# A nanobody against an archaeal DNA-binding protein

The surface this nanobody covers is made of strands and neighbouring loops on an archaeal DNA-binding protein. It mixes charged and polar side chains with hydrophobic ones.

Target sequence: MDISDITKDSESVSVSAHVVEVGEPRTINTKFGPRDVADAVIEDKTGRINLTLWQEKIDEVKNAKKVEIENAYVREWNNNLSLNFSKNSTLKCVNDGEDEKETTE

Starting nanobody: QVQLVESGGGLVQVGGSLRLSCVVSGSLFGVHAVGWYRQAPGKRREMVADISSLGTTDYAGSVKGRFTISRDNAKKTSYLQMNNVKPEDTGVYYCRLGNFGGYWGQGTQVTVSS

Here is the predicted structure of the unmutated complex.
């Protein structure tokens, strides 16, 4: 689906998008102990959205040019939407190092 | 690296005005609300105002009608216009971006004197 179609009521979101930026990780206390979290911006032709990344996914997406996401859920924070992973979600990353040089600024 | 830098704090007389700025580096600004918080000595940090990426605002009751939050997405900057300030407005003002604890600036001191 297109990023512009995502609403707070979207139940399962699948998108293909470019990675614009991954913020610095921060550690927060959760009920499962300390966990690293970061925010990322992903983009398609229709818009941009935040993607919340936990633990190993931070570095996976940080090194990627594109992501393909299936079955993500939506969370609203201060009237802004974010995509989040559940155990049923999948993430596929496409890295620039597979076939192209990283020469763009 | 998300960096948030507050500025514009200082000494202001009761009933006066002051404008705070928060400059944010990076593209996360465009997809998150910006929040302003304050902390007085010995008190918890409290929400003052926030503004969504689309411009929807919300205010703490103690500042409604006196403070105005705004944002300039091209400059990646949020502003907090403080009018008719009161002694209880004294504190360190922080801007915040992001979810799950978020990214914070270092704060700017506002001191209201009579």
């Amino acid at each position: 689906m297109d990023i512009s179609d995502i609403t707070k009521d979207s139940e399962s979101v699948s998108v293909s998008a470019h990675v614009v930026e991954v913020g610095e990780p921060r550690t927060i206390n959760t009920k499962f102990g300390p966990r690293d979290v970061a925010d990322a911006v992903i983009e398609d032709k229709t818009g941009r959205i935040n993607l919340t990344l936990w633990q190993e996914k931070i570095d996976e997406v940080k090194n990627a040019k594109k992501v393909e996401i299936e079955n993500a859920y939506v969370r609203e924070w201060n009237n802004n939407l974010s995509l989040n992973f559940s155990k049923n979600s999948t993430l596929k990353c496409v890295n620039d190092g597979e076939d192209e040089k990283e020469t763009t600024e | 690296q998300v960096q948030l830098v507050e500025s514009g704090g200082g000494l202001v007389q009761v009933g006066g005005s002051l404008r705070l700025s928060c400059v944010v580096s990076g593209s996360l600004f465009g997809v998150h609300a910006v929040g302003w918080y304050r902390q007085a000595p010995g008190k918890r940090r409290e929400m003052v105002a926030d503004i969504s990426s689309l411009g929807t605002t919300d205010y703490a009751g103690s500042v409604k009608g006196r403070f105005t939050i705004s944002r300039d997405n091209a400059k990646k900057t949020s502003y907090l216009q403080m009018n008719n300030v009161k002694p209880e407005d004294t504190g360190v003002y922080y801007c915040r971006l992001g979810n799950f604890g978020g990214y914070w600036g270092q704060g700017t001191q506002v001191t209201v004197s009579s």

Residues are numbered sequentially along each chain, without an antibody numbering scheme. Every structure here is computed, and every verdict on binding is a prediction drawn from the modelled interface rather than a measurement. Each design is compared with the parent sequence, the best so far. Mutations are always in the binder.

## Y103V

Y103V, in CDR3, scores far below the parent sequence. The tyrosine lies against target G23, E24, R26 and D39, hydrogen bonding to R26 and the backbones of E24 and D39. Valine has neither that reach nor a hydroxyl, which may explain why the model cannot place the binder reliably.

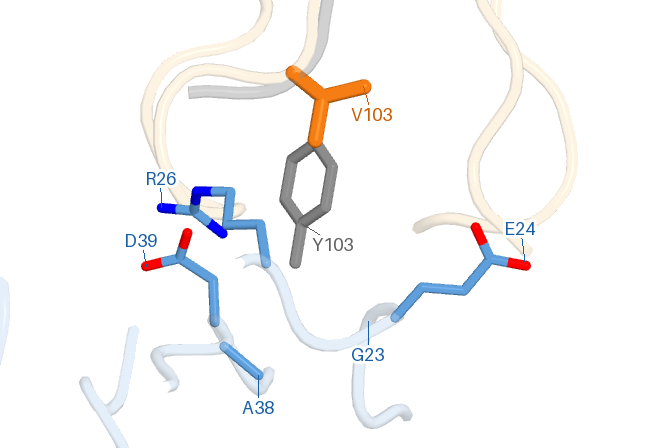
Y103V laid onto the parent pose near target E24, R26 and D39, with the old side chain gray, the new one orange and target residues blue. Only one of the repeated predictions is pictured each time, with dashes for its possible hydrogen bonds; the discussion ignores those that don't recur across predictions.

## V31T

With V31T in CDR1, the design is far less likely to bind, by the model. The valine packs against target V41, R48, I49 and N50, and its backbone hydrogen bonds to N80. Threonine yields no trustworthy pose. It has nearly the same shape, so placing a hydroxyl in this packed site is the probable cost.

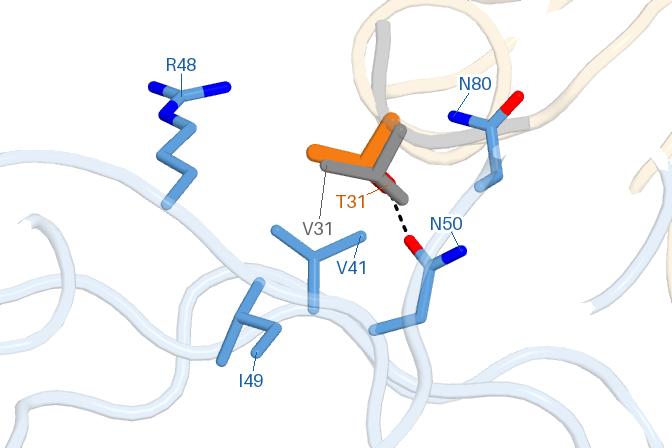
V31T among target V41, R48, I49, N50 and N80.

## F100L

The CDR3 mutation F100L scores above the parent sequence and is carried forward. Phenylalanine touches target I28, V37, T52, W54, R75 and W77. Leucine keeps only I28 and W54, along with the backbone hydrogen bond to target R26. The smaller side chain may sit more comfortably here, though the contacts alone do not explain the gain.

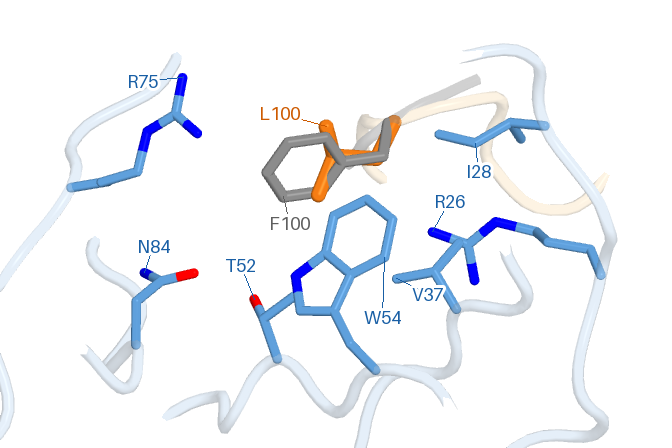
F100L beside target R26, I28, V37 and W54.

## S27P

S27P, in CDR1, scores below its parent. Serine hydrogen bonds to target R48 and, through its backbone, to E21. Proline packs against target V20, E21 and V41 but has no hydroxyl or backbone NH. The added packing apparently cannot repay the lost bonds.

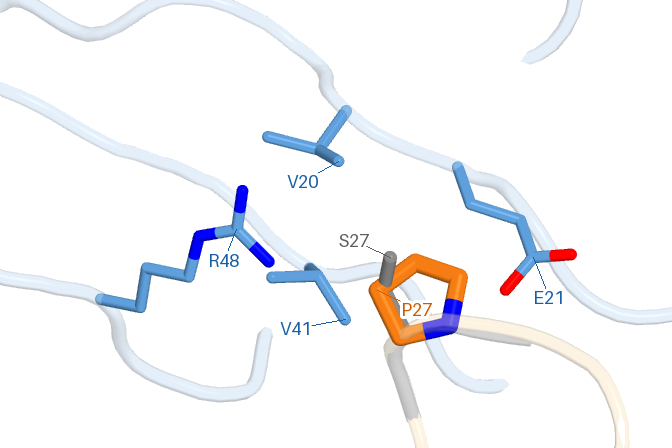
S27P with target V20, E21, V41 and R48.

## G26R

G26R, also in CDR1, leaves the design much less likely to bind, by the model. Glycine only grazes target E21, whereas arginine packs against it and forms a salt bridge. Binder V2, S27 and L28 gain contacts too. These gains do not account for the drop, so an attractive charge pair is no guarantee.

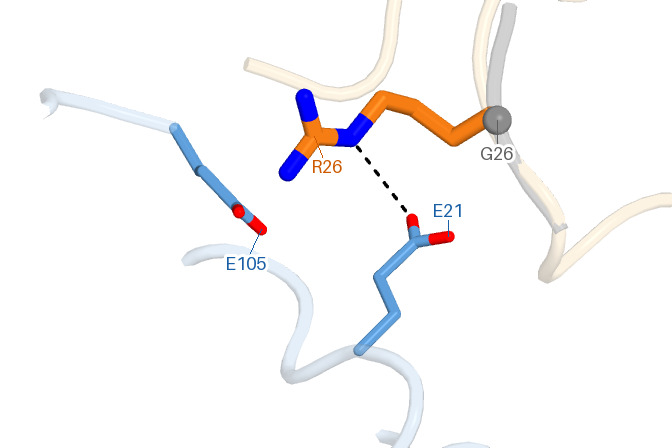
G26R with target E21 and E105.

## V31I, H32N and T56S

Together, V31I and H32N in CDR1 and T56S in CDR2 score far below the parent sequence. Isoleucine keeps the valine's partners. Asparagine retains the hydrogen bond to target N50 but loses histidine's packing on D39 and N50. Position 56 only brushes target N79 either way. This design alone cannot assign the blame.

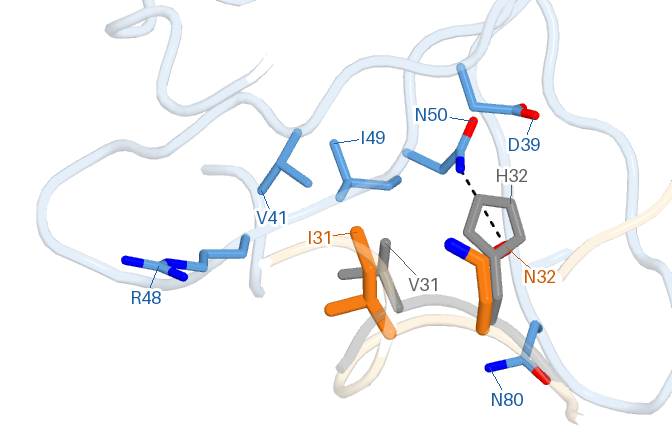
V31I and H32N near target D39, V41, R48, N50 and N80.

## G101F

G101F in CDR3 scores well below its parent. Glycine scarcely meets target R26 and I28, while phenylalanine packs on target I28 and V37. However, binder N99 and L100 lose their backbone hydrogen bonds to R26, and L100 leaves W54. The ring seems to win its contacts by displacing the loop.

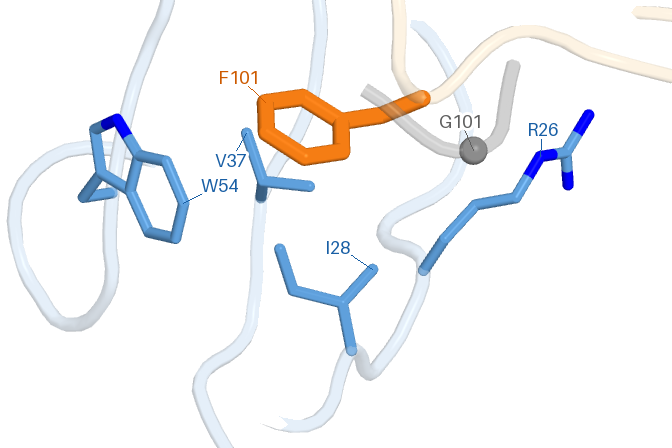
G101F beside target R26, I28, V37 and W54.

## S27D, A33V and G102H

Combining S27D and A33V in CDR1 with G102H in CDR3 makes binding far less likely, by the model. In the parent, these positions make backbone hydrogen bonds to target E21, N80 and R26, respectively. The variant has no dependable pose. Aspartate could repel E21, or the larger residues could crowd their sites, but the effects cannot be separated.

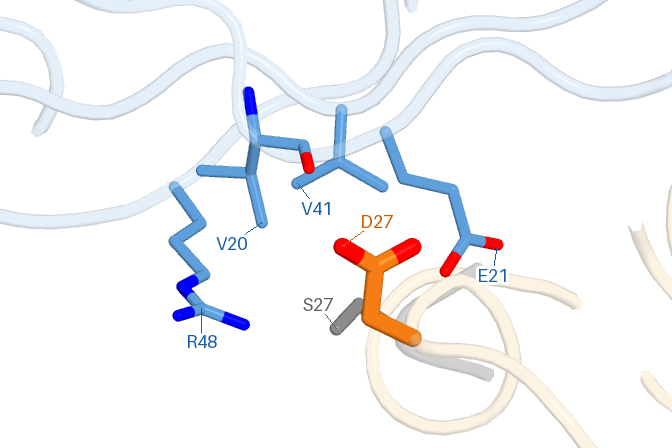
S27D laid onto the parent pose near target V20, E21, V41 and R48.

## G26H, D50Q and L54K

G26H in CDR1, with D50Q and L54K in CDR2, scores above the parent sequence, and all three are kept. Histidine packs on target E21 and glutamine on N78, where the old residues hardly made contact. Position 54 has no stable partner before or after.

Elsewhere, binder V2 gains packing on target E24 and S27 a hydrogen bond to E21, while H32 loses D39 and G102 loses its bond to target R26. The new packing may help, but no single mutation can take the credit.

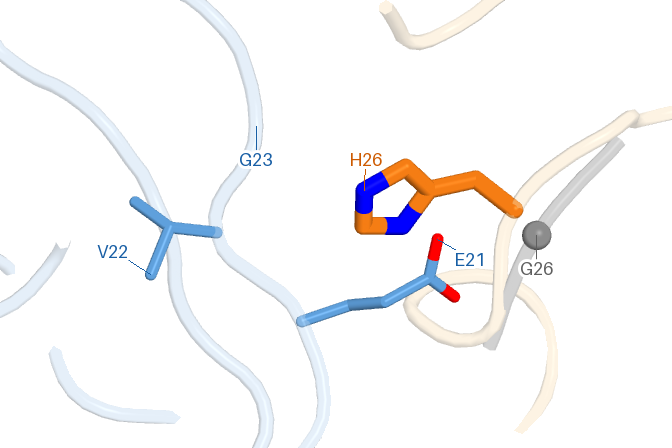
G26H beside target E21, V22 and G23.

## H32N

On its own, H32N is more likely to bind, by the model, and joins the parent sequence. Asparagine keeps the hydrogen bond to target N50 without histidine's packing. Binder T56 now rests on target N79, while V31 loses target V41. A compact polar group seems sufficient here. The earlier triple containing H32N may therefore have suffered from another mutation, although its parent differed.

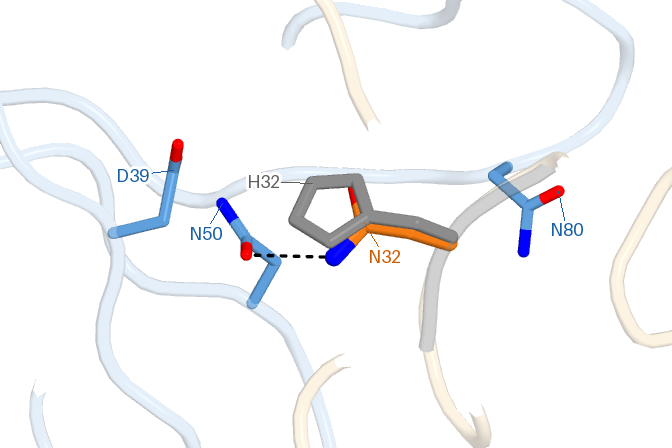
H32N with target D39, N50 and N80.

## N32H, L100F and Y103G

N32H, L100F and Y103G together score far below the parent, with no reliable placement. Two of these undo earlier gains, at target N50 and at the patch formed by target I28, W54 and W77. The third removes the tyrosine that bonds to target E24, R26 and D39. Given Y103V, that loss is a plausible cause, but it is not isolated here.

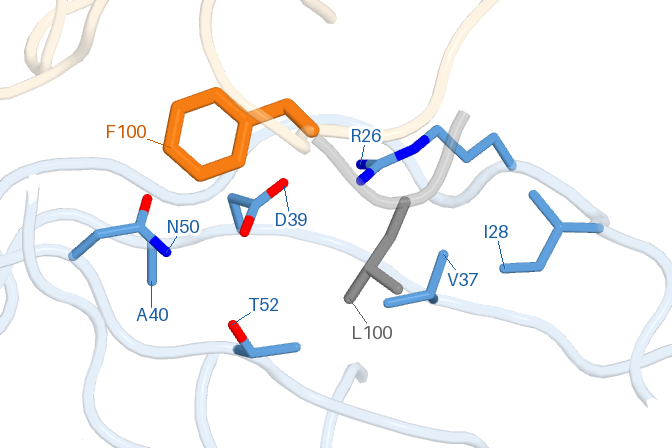
L100F laid onto the parent pose near target R26, I28, V37 and T52.

## Q50S

Q50S scores about level with the parent sequence, which keeps its glutamine. In this parent, glutamine both packs on and hydrogen bonds to target N78, whereas the shorter serine hardly reaches it. That contact appears to contribute little.

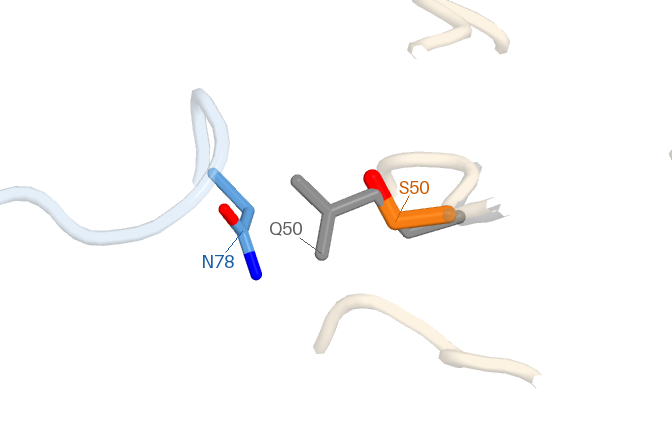
Q50S next to target N78.

## H26K

By the model, H26K is less likely to bind. Histidine lies against target E21 and V22, and lysine keeps only E21. Binder L28 gains a backbone hydrogen bond to E21 and V31 regains target V41, without offsetting the change. Taken with G26R, this suggests that a compact ring suits the site better than a long, positively charged chain.

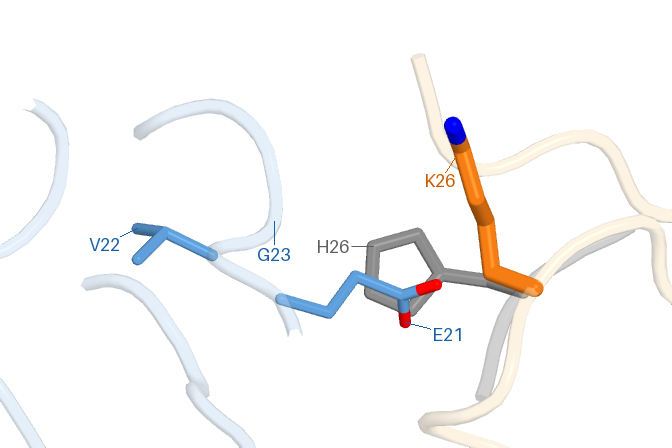
H26K beside target E21, V22 and G23.

## V31I

Tested alone, V31I scores far below the parent sequence. Isoleucine keeps target R48, I49, N50 and the backbone bond to N80, and adds V41, so no lost contact explains the result. With V31T, it suggests a site sensitive to both size and polarity. It also makes V31I a likely culprit in the earlier triple.

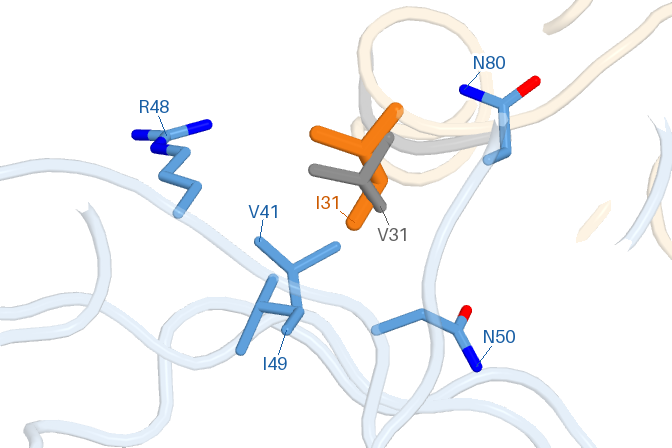
V31I among target V41, R48, I49, N50 and N80.

## S27V

S27V lands below its parent in score. Serine now hydrogen bonds to target E21 through both backbone and side chain. Valine packs on E21 and V41 but makes neither bond. As with proline, trading polar bonds for hydrophobic contact seems unfavorable here.

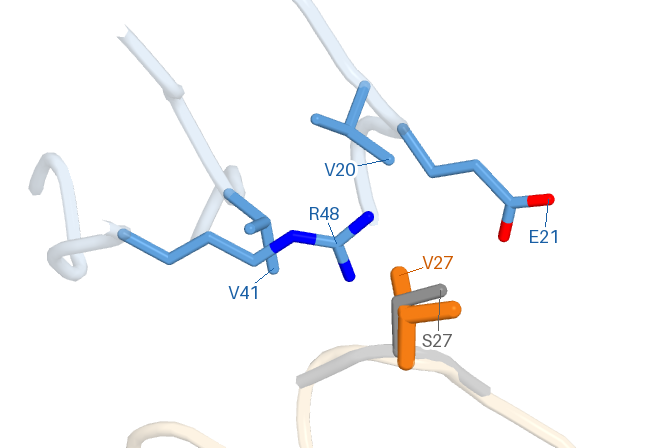
S27V with target V20, E21, V41 and R48.

## L28I

The CDR1 mutation L28I is much less likely to bind, by the model. Both isomers pack against target D39, A40 and V41, and binder V31 even regains V41. The contacts offer no explanation, though isoleucine's branch next to the backbone may fit the loop poorly.

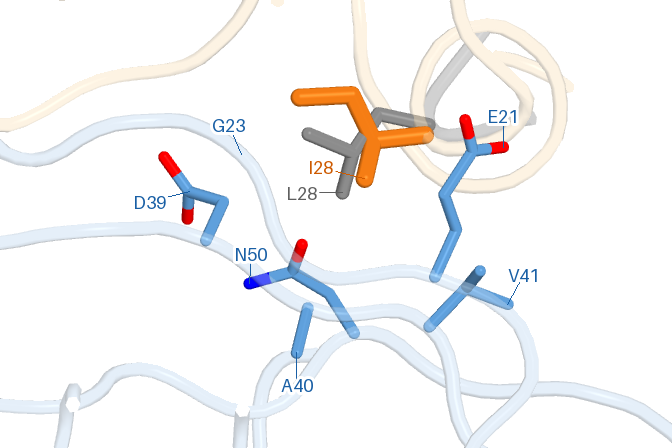
L28I near target D39, A40 and V41.

## What this target wants from a binder

The best design carries G26H, H32N, D50Q, L54K and F100L. It scores far above the starting nanobody, and its predicted interface is confident.

Final sequence: QVQLVESGGGLVQVGGSLRLSCVVSHSLFGVNAVGWYRQAPGKRREMVAQISSKGTTDYAGSVKGRFTISRDNAKKTSYLQMNNVKPEDTGVYYCRLGNLGGYWGQGTQVTVSS

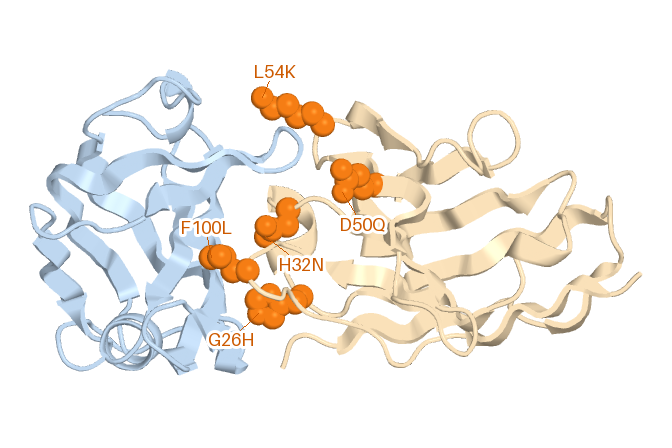
The final complex, with the target pale blue, the binder pale orange and side chains that differ from the start as orange spheres.

The predictions favor an interface carried by CDR1 and CDR3. In CDR1, they favor serine at 27 to hydrogen bond with target E21, leucine at 28 over target D39 to V41, and valine at 31 against target R48 to N50. A small amide at 32 suits target N50. Histidine is preferred to lysine at 26, though its gain over glycine is never isolated.

In CDR3, they favor leucine over phenylalanine at 100, against target I28, W54 and W77. Glycine at 101 appears to let the loop's backbone bond to target R26, and tyrosine at 103 supplies both packing and hydrogen bonds. In CDR2, S53 bonds to target N80 but is untested, while position 50 accepts glutamine or serine.

The changes to avoid, by the model, are long cationic side chains at 26, hydrophobic replacements at 27, a bulky ring at 101 and loss of the tyrosine at 103. At 28 and 31, even conservative swaps are costly. Extra contacts are a poor guide on this surface, where fit and preserved hydrogen bonds appear to matter more.